# Shaping a nanobody against Mycobacterium leprae trigger factor

Our target was the FKBP-type prolyl isomerase domain of trigger factor, a ribosome-associated chaperone, from Mycobacterium leprae. The site spanned several strands and adjoining loops, with hydrophobic side chains flanked by polar and charged groups.

The target sequence: GDFVSIDLSATINGEKVPNADAEGLSHEVGYGRLIAGLDDALVGLSAGESRVFTTQLATSKHAGQDAEVIVTVKSVKERELP

The starting nanobody: QLQLVESGGGLVQAGGSMRLSCAASGSLFFYPVGWHRQAPGKQRELVAAIDLQGTYYDDSVKGRFTISRDNTKNTVYLQMNSLKVEDTAVYYCAREERGRGEYYYWGQGTQVTVSS

Predicted complex (target, then binder):
């Protein structure tokens, strides 16, 4: 799929997860192995738009907890290499 | 710019244990982070990785090595137990950048030497 540049942040039970921020992360749509639910959340979003989705964390001390993730689309690129 | 600094390497007897640390100057939370190693004359190989969805271990280290992450310290660890002479290598921490391929930010490496 297409590549998107996105910003991400996460909260658990309404509290910000320490250092749980990414700015300008490059993500290939259809490769949802990074974060469950991200590809669905990106459907229909244009640059500058945001969506909140919930994902269950499987590793670290937060394993088994749900995180609310805010994703903001910064840009959308075709699957072609530059 | 992200910097990764490995520590915890050194000399250890076969059968021993060692914990490596990878301290990052920025967030690791949303990114895959892996430990790679390179023995003299060999290609660098991935031995363990962690992301939000799970962990990966190379068959050669499975059951002996454990990767873990502490987000409050921006640090990823590699606990190495039951060490073998074959585990001797320079160990590198890397944060994978997703996109057009496998872009990585690499640390400088830490030497692990396992003596028999």
């Amino acid at each position: 799929g297409d590549f998107v540049s996105i910003d991400l942040s996460a909260t658990i039970n309404g509290e910000k997860v320490p250092n749980a921020d990414a700015e300008g992360l490059s993500h290939e749509v259809g490769y949802g192995r990074l974060i469950a639910g991200l590809d669905d959340a990106l459907v229909g979003l244009s640059a500058g738009e945001s969506r909140v989705f919930t994902t269950q964390l499987a590793t670290s001390k937060h394993a088994g907890q749900d995180a609310e993730v805010i994703v903001t689309v910064k840009s959308v690129k075709e699957r072609e290499l530059p | 710019q992200l910097q990764l600094v490995e520590s915890g390497g050194g000399l250890v007897q076969a059968g021993g244990s060692m914990r490596l640390s990878c301290a990052a100057s920025g967030s690791l939370f949303f990114y895959p982070v892996g430990w790679h190693r390179q023995a003299p004359g060999k290609q660098r190989e991935l031995v363990a990785a962690i992301d939000l969805q799970g962990t990966y271990y190379d068959d050669s280290v499975k059951g002996r090595f454990t990767i873990s992450r502490d987000n409050t310290k921006n640090t990823v660890y590699l606990q190495m137990n039951s060490l073998k002479v074959e585990d001797t290598a320079v160990y590198y921490c890397a944060r994978e950048e997703r996109g057009r391929g496998e872009y990585y930010y690499w640390g400088q490496g830490t030497q692990v030497t396992v003596s028999s």

Numbering ran sequentially along each chain, without an antibody scheme. At the outset, the binder's first variable loop, CDR1, laid Phe29, Phe30 and Tyr31 against the target, CDR2 met the stretch from target Leu57 to Thr59, and CDR3 made no steady contact.

Every structure and change in binding here was computed, and none was measured. Each variant was built on the best design so far, which I'll call the baseline.

## 1. Arg100Met

We began in CDR3, where binder Arg100 had no steady partner. The prediction for Arg100Met put its effect on binding at about nil, and the baseline stayed. Methionine found no lasting contact either, suggesting that removing the positive charge achieved little by itself.

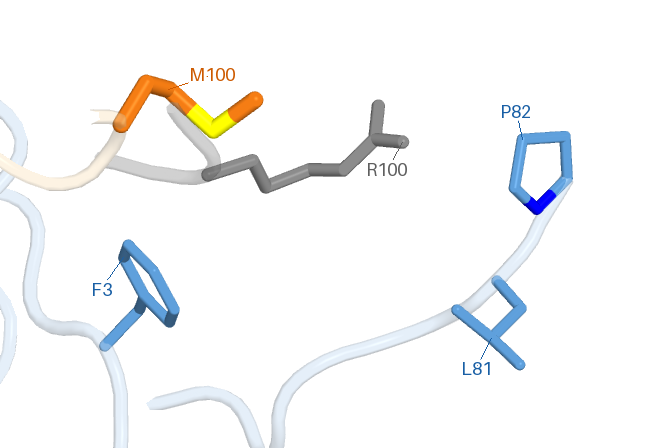
Arg100Met, with the old side chain gray, the new one orange, and target Phe3, Leu81 and Pro82 blue. Dashes in these pictures mark polar contacts in a single prediction; the description keeps to bonds found in a majority of the models.

## 2. Arg100Tyr/Tyr104His

Arg100Tyr/Tyr104His changed two CDR3 residues, neither in steady contact with the target. The computed verdict was inconsequential, and neither mutation was kept.

Tyr100 lay against target Leu25, Ser26, His27 and Leu34 and formed hydrogen bonds, while His104 stayed unengaged. However, binder Tyr31 lost target Ala22, and binder Pro32 lost target Leu34. The gains and losses may have cancelled.

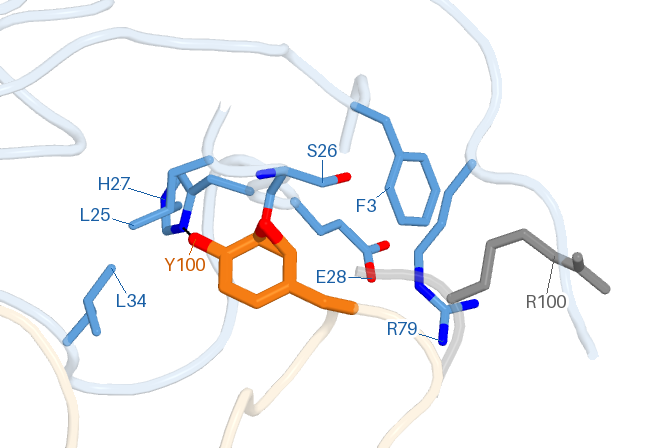
Arg100Tyr with target Leu25, Ser26, His27, Leu34 and Arg79.

## 3. Phe29Tyr/Gln53Phe

Phe29Tyr added a hydroxyl to a ring resting on target Ala10, Val17 and Ala20, while Gln53Phe replaced a side chain touching target Leu34 and Ala36. As far as predicted binding went, the pair was strongly detrimental and was dropped.

No reliable pose emerged. Burying a hydroxyl or accommodating a rigid ring might have been costly, but we could not separate the two.

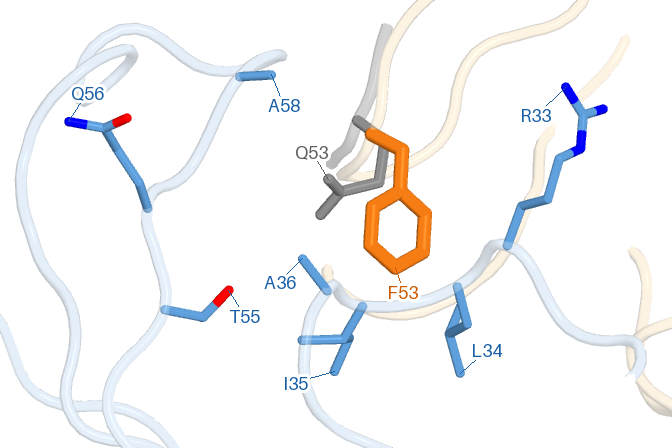
Gln53Phe with target Arg33, Leu34, Ile35 and Ala36.

## 4. Gln53Asp/Tyr56Arg

Gln53Asp/Tyr56Arg put two charges into CDR2. The glutamine had leaned on target Leu34 and Ala36, and the tyrosine had no steady partner. From what the model said, the pair likely diminished binding greatly, so the baseline stood.

The binder could not be placed with confidence. A carboxylate beside nonpolar residues was a plausible liability, though no contacts could confirm it.

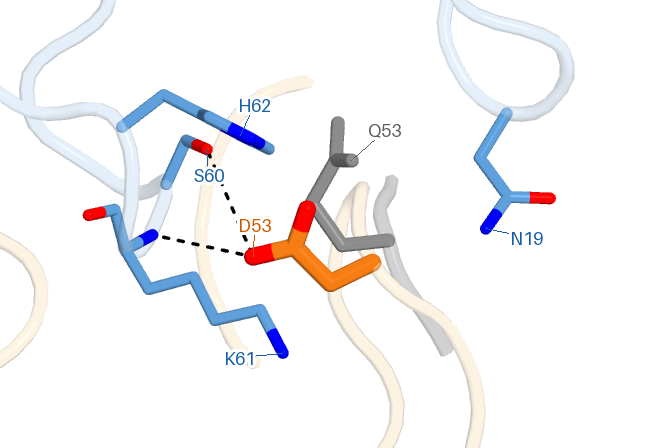
Gln53Asp, with the old binder laid onto the new pose, and target Asn19, Ser60, Lys61 and His62.

## 5. Ser27Arg

Binder Ser27 hydrogen-bonded to the backbone of target Asn19 and Asp21. Applied to this binder, Ser27Arg was predicted to be detrimental, and serine stayed.

Arginine did form a hydrogen bond with target Asn19 and a salt bridge with Asp21. Yet binder Phe29, Pro32 and Leu52 each lost hydrophobic packing. The longer side chain may have made its polar contacts by shifting the rest of the interface.

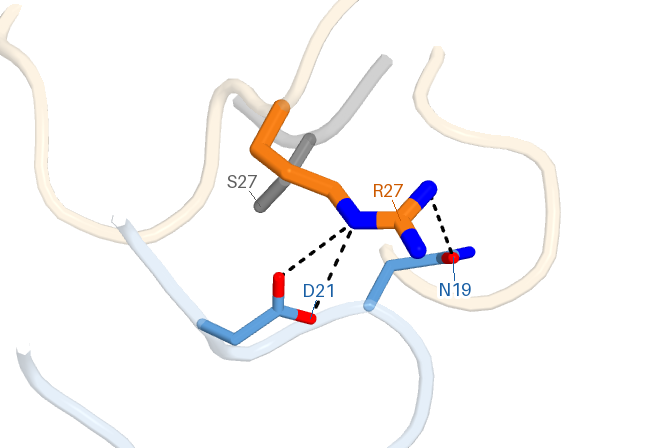
Ser27Arg with target Asn19 and Asp21.

## 6. Ile50Thr/Leu52Trp/Gln53Tyr

Ile50Thr/Leu52Trp/Gln53Tyr reworked CDR2. Ile50 had touched target Thr59, Leu52 had contacted target Leu57 and Ala58, and Gln53 had met target Leu34 and Ala36. The predicted effect on binding was unfavorable, and all three were discarded.

Trp52 reached target Ile35 and Thr55 as well, and Tyr53 hydrogen-bonded to target Ala36. But Thr50 disengaged, and binder Asp51 lost its backbone hydrogen bond to target Thr59. Losing hold of that threonine may have outweighed the new aromatic contacts.

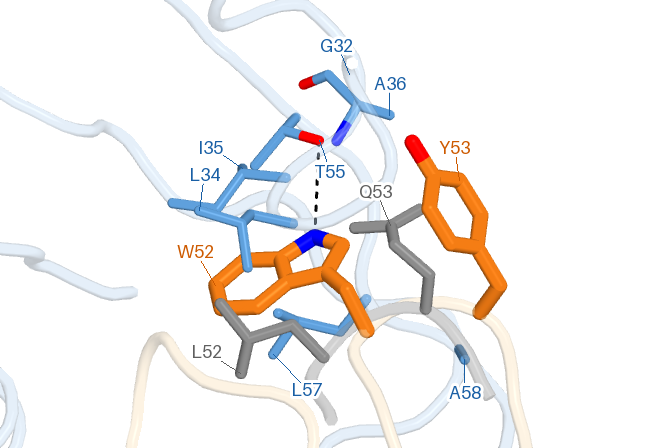
Leu52Trp/Gln53Tyr with target Ile35, Ala36, Thr55, Leu57 and Ala58.

## 7. Leu52Tyr

Leu52Tyr changed only the leucine that sat against target Leu57 and shared a backbone hydrogen bond with target Ala58. The computed verdict was severely detrimental, so leucine remained.

There was no trustworthy pose to explain why. Size alone seemed insufficient, since the larger tryptophan had docked, albeit alongside other mutations. Leucine's branched, nonpolar shape may simply have fitted better.

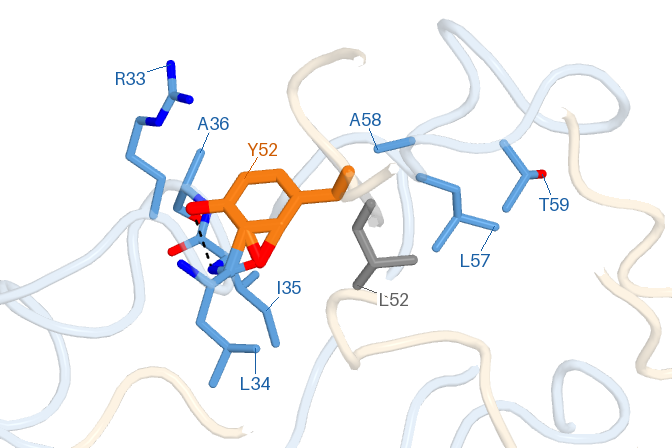
Leu52Tyr with target Ile35, Leu57, Ala58 and Thr59.

## 8. Asp51Thr/Arg100Glu

Asp51Thr altered a residue whose backbone bonded to target Thr59, and Arg100Glu reversed the charge of the unengaged CDR3 arginine. For modelled binding, the pair was beneficial, and it became the baseline.

Thr51 kept the backbone bond. Glu100 settled against target Phe3 and formed a salt bridge with target Lys77, while binder Glu97 picked up target Ser26. Charge pairing could explain why glutamate differed from methionine and tyrosine here, although Thr51 may also have contributed.

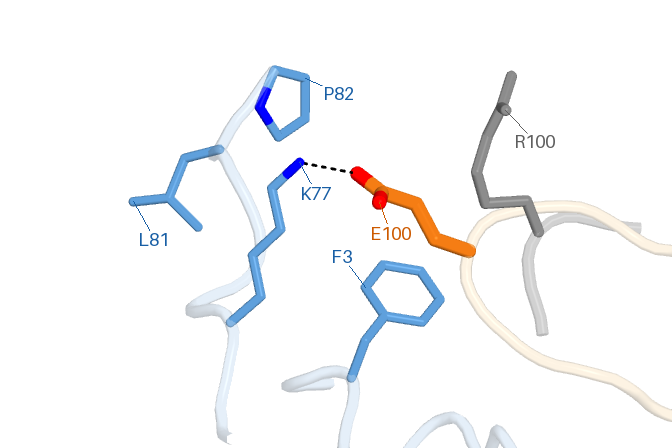
Arg100Glu with target Phe3, Lys77, Leu81 and Pro82.

## 9. Pro32Arg/Gln53Met/Thr55Leu

Next came Pro32Arg/Gln53Met/Thr55Leu. In the new baseline, binder Pro32 touched target Leu34, binder Gln53 hydrogen-bonded to target Ala36, Thr55 and Gln56, and the binder's own Thr55 grazed target Thr59. According to the model, the trio likely enhanced binding, and all three were carried forward.

Met53 nestled among target Ile35, Ala36 and Leu57, Leu55 rested on target Thr59, and Arg32 had no steady contact. Flexible, nonpolar methionine plausibly suited this patch better than the rings or charge tried earlier, but no variant isolated it.

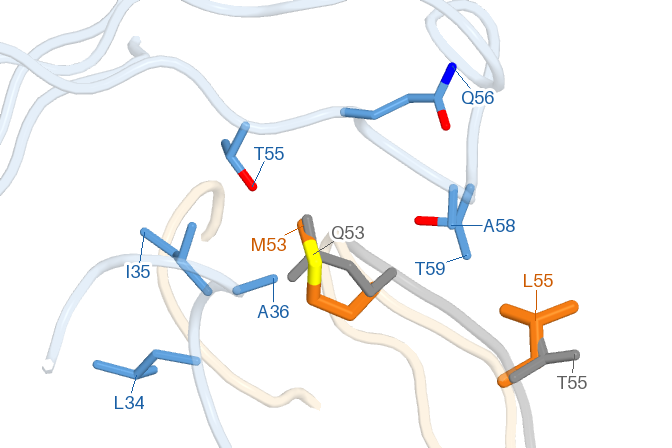
Gln53Met/Thr55Leu with target Ile35, Ala36, Thr55, Gln56 and Thr59.

## 10. Gly101His

Gly101His added a side chain at a CDR3 position with no lasting target contact. In this binder, it was predicted to be slightly beneficial, and it joined the baseline.

Histidine found no steady partner either, although binder Phe30 gained target Ala22. Replacing glycine might have restrained the loop, but the contacts offered no direct explanation.

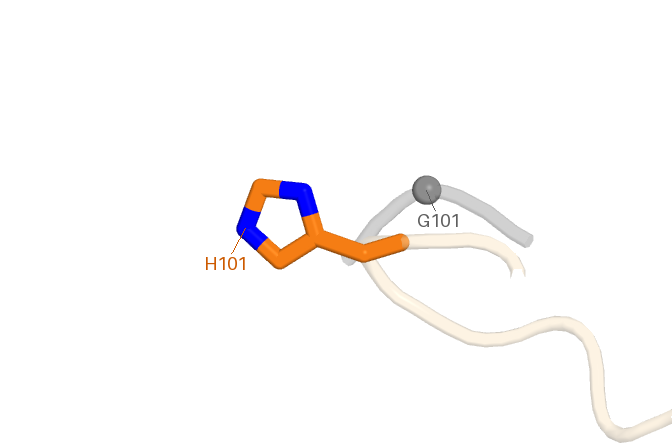
Gly101His, with no target residue close enough to be drawn.

## 11. Phe30Leu/Leu52Thr

Phe30Leu/Leu52Thr shrank two hydrophobic residues. Phe30 had sat among target Leu8, Ser9, Ala20, Asp21, Ala22, Ile35 and Val69, and Leu52 against target Leu57 and Ala58. The predicted effect was strongly unfavorable, and the baseline held.

The model gave no dependable pose. Smaller side chains probably left the hydrophobic surface poorly filled, though either mutation could have dominated.

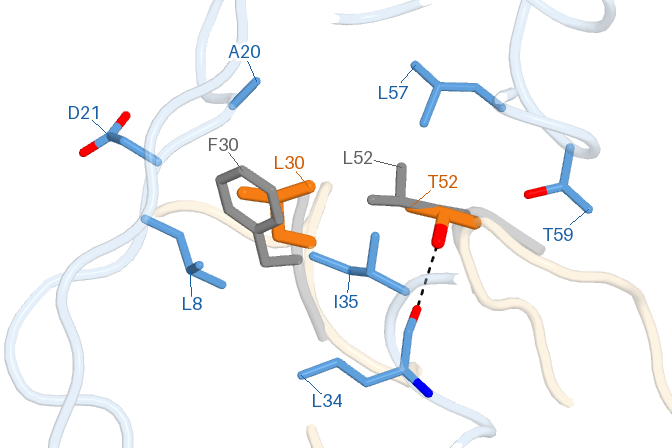
Phe30Leu/Leu52Thr with target Leu8, Ala20, Asp21, Ile35 and Leu57.

## 12. Leu28Ile/Arg32Ile/Tyr103Asp

Leu28Ile/Arg32Ile/Tyr103Asp changed the periphery: binder Leu28 and Tyr103 had no steady contacts, and Arg32 only brushed target Leu34. The computed verdict was detrimental, so none was retained.

Ile28 and Asp103 remained unengaged, and Ile32 skimmed target Arg33 and Leu34. These contacts did not explain the decline, which might have arisen within the binder's own loops.

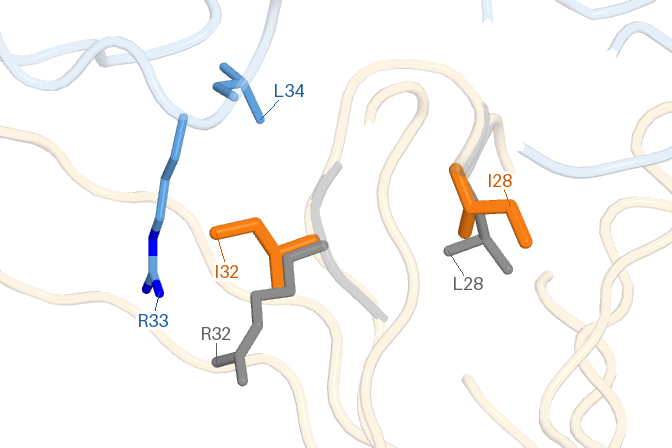
Leu28Ile/Arg32Ile with target Arg33 and Leu34.

## 13. Ser27His

Ser27His revisited the serine bonded to the backbone of target Asn19 and Asp21. As far as predicted binding went, it was highly detrimental and was set aside.

Histidine preserved those bonds, but binder Phe30 lost target Asp21, Ala22 and Val69, and binder Arg32 approached the likewise positive target Arg33. As with Ser27Arg, extra bulk here seemed to disturb packing elsewhere.

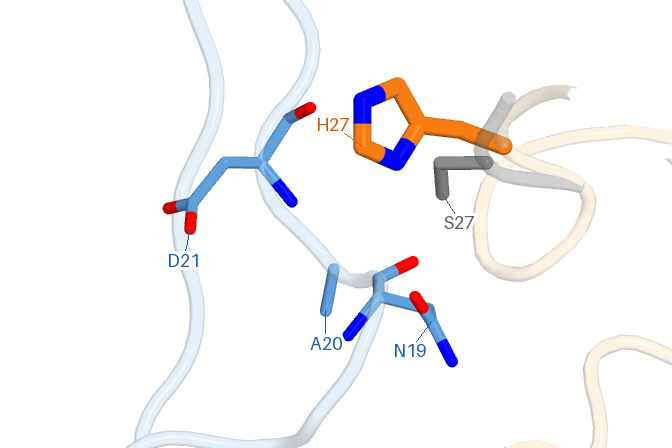
Ser27His with target Asn19, Ala20 and Asp21.

## 14. Arg32Ile/Leu55Ile

Arg32Ile/Leu55Ile replaced the arginine grazing target Leu34 and the leucine resting on target Thr59. From what the model said, binding was likely about unchanged, and the baseline stayed.

Ile32 packed against target Leu34, and Ile55 kept the contact with target Thr59. Both positions appeared fairly tolerant, hinting that variant 12 had suffered from its other mutations.

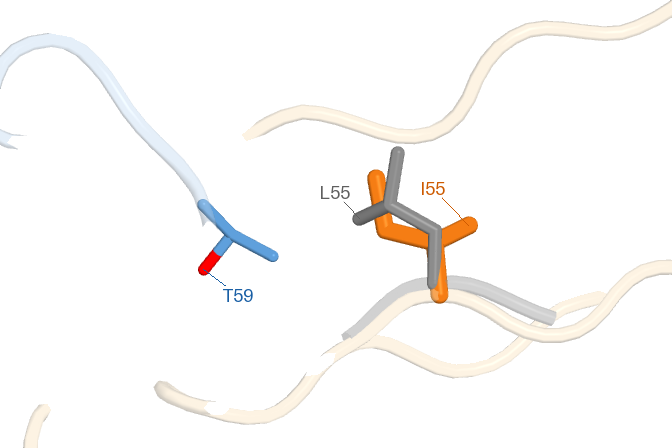
Leu55Ile with target Thr59.

## 15. Arg98Leu/Glu100Trp

Arg98Leu/Glu100Trp exchanged two CDR3 charges for hydrophobic groups. Arg98 had held target Glu28 through a salt bridge and a backbone hydrogen bond, and leaned on target Tyr31. Glu100 had engaged target Lys77 and Phe3. Applied to this binder, the pair was predicted to be detrimental and was not kept.

Leu98 met target Arg33, and Trp100 lay against target Phe3 and Arg79. Both salt bridges disappeared, as did binder Glu97's bond to the backbone of target Ser26. The new packing apparently could not compensate.

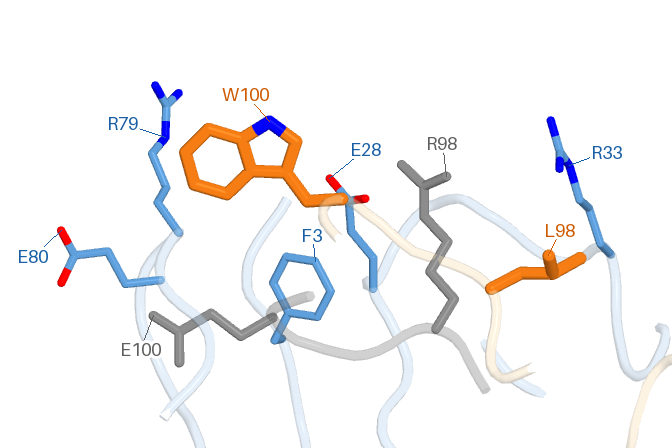
Arg98Leu/Glu100Trp, with the old binder laid onto the new pose, and target Phe3, Glu28, Arg33 and Arg79.

## What this target wanted

The best design was variant 10, carrying Pro32Arg/Asp51Thr/Gln53Met/Thr55Leu/Arg100Glu/Gly101His. It was predicted to bind far better than the start, with moderate confidence in its modelled interface.

Its sequence: QLQLVESGGGLVQAGGSMRLSCAASGSLFFYRVGWHRQAPGKQRELVAAITLMGLYYDDSVKGRFTISRDNTKNTVYLQMNSLKVEDTAVYYCAREERGEHEYYYWGQGTQVTVSS

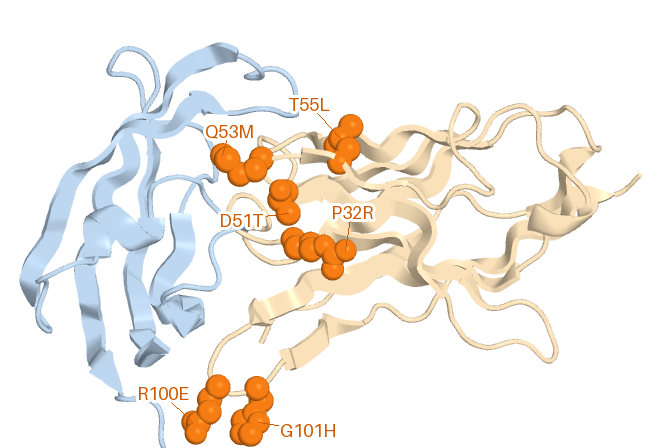
The whole final complex, with the target pale blue, the binder pale orange, and side chains that differ from the start as orange spheres.

So what should we take away? The predictions favored a hydrophobic center: binder Phe29, Phe30 and Tyr31 in CDR1, Leu52 against target Leu57, and flexible Met53 beside target Ile35 and Ala36. They also favored keeping target Thr59 engaged, through aliphatic side chains at binder positions 50 and 55 and the backbone of position 51.

Around that center, they favored a small serine at binder position 27 and complementary charges in CDR3, with Arg98 facing target Glu28 and Glu100 facing target Lys77.

They disfavored enlarging binder Ser27 or replacing Leu52 with tyrosine. Less certainly, because the mutations came in groups, they disfavored altering the CDR1 phenylalanines, placing a ring or negative charge at binder position 53, and trading the CDR3 salt bridges for hydrophobic bulk. In these models, new contacts were often a poor bargain when established packing was lost along the way.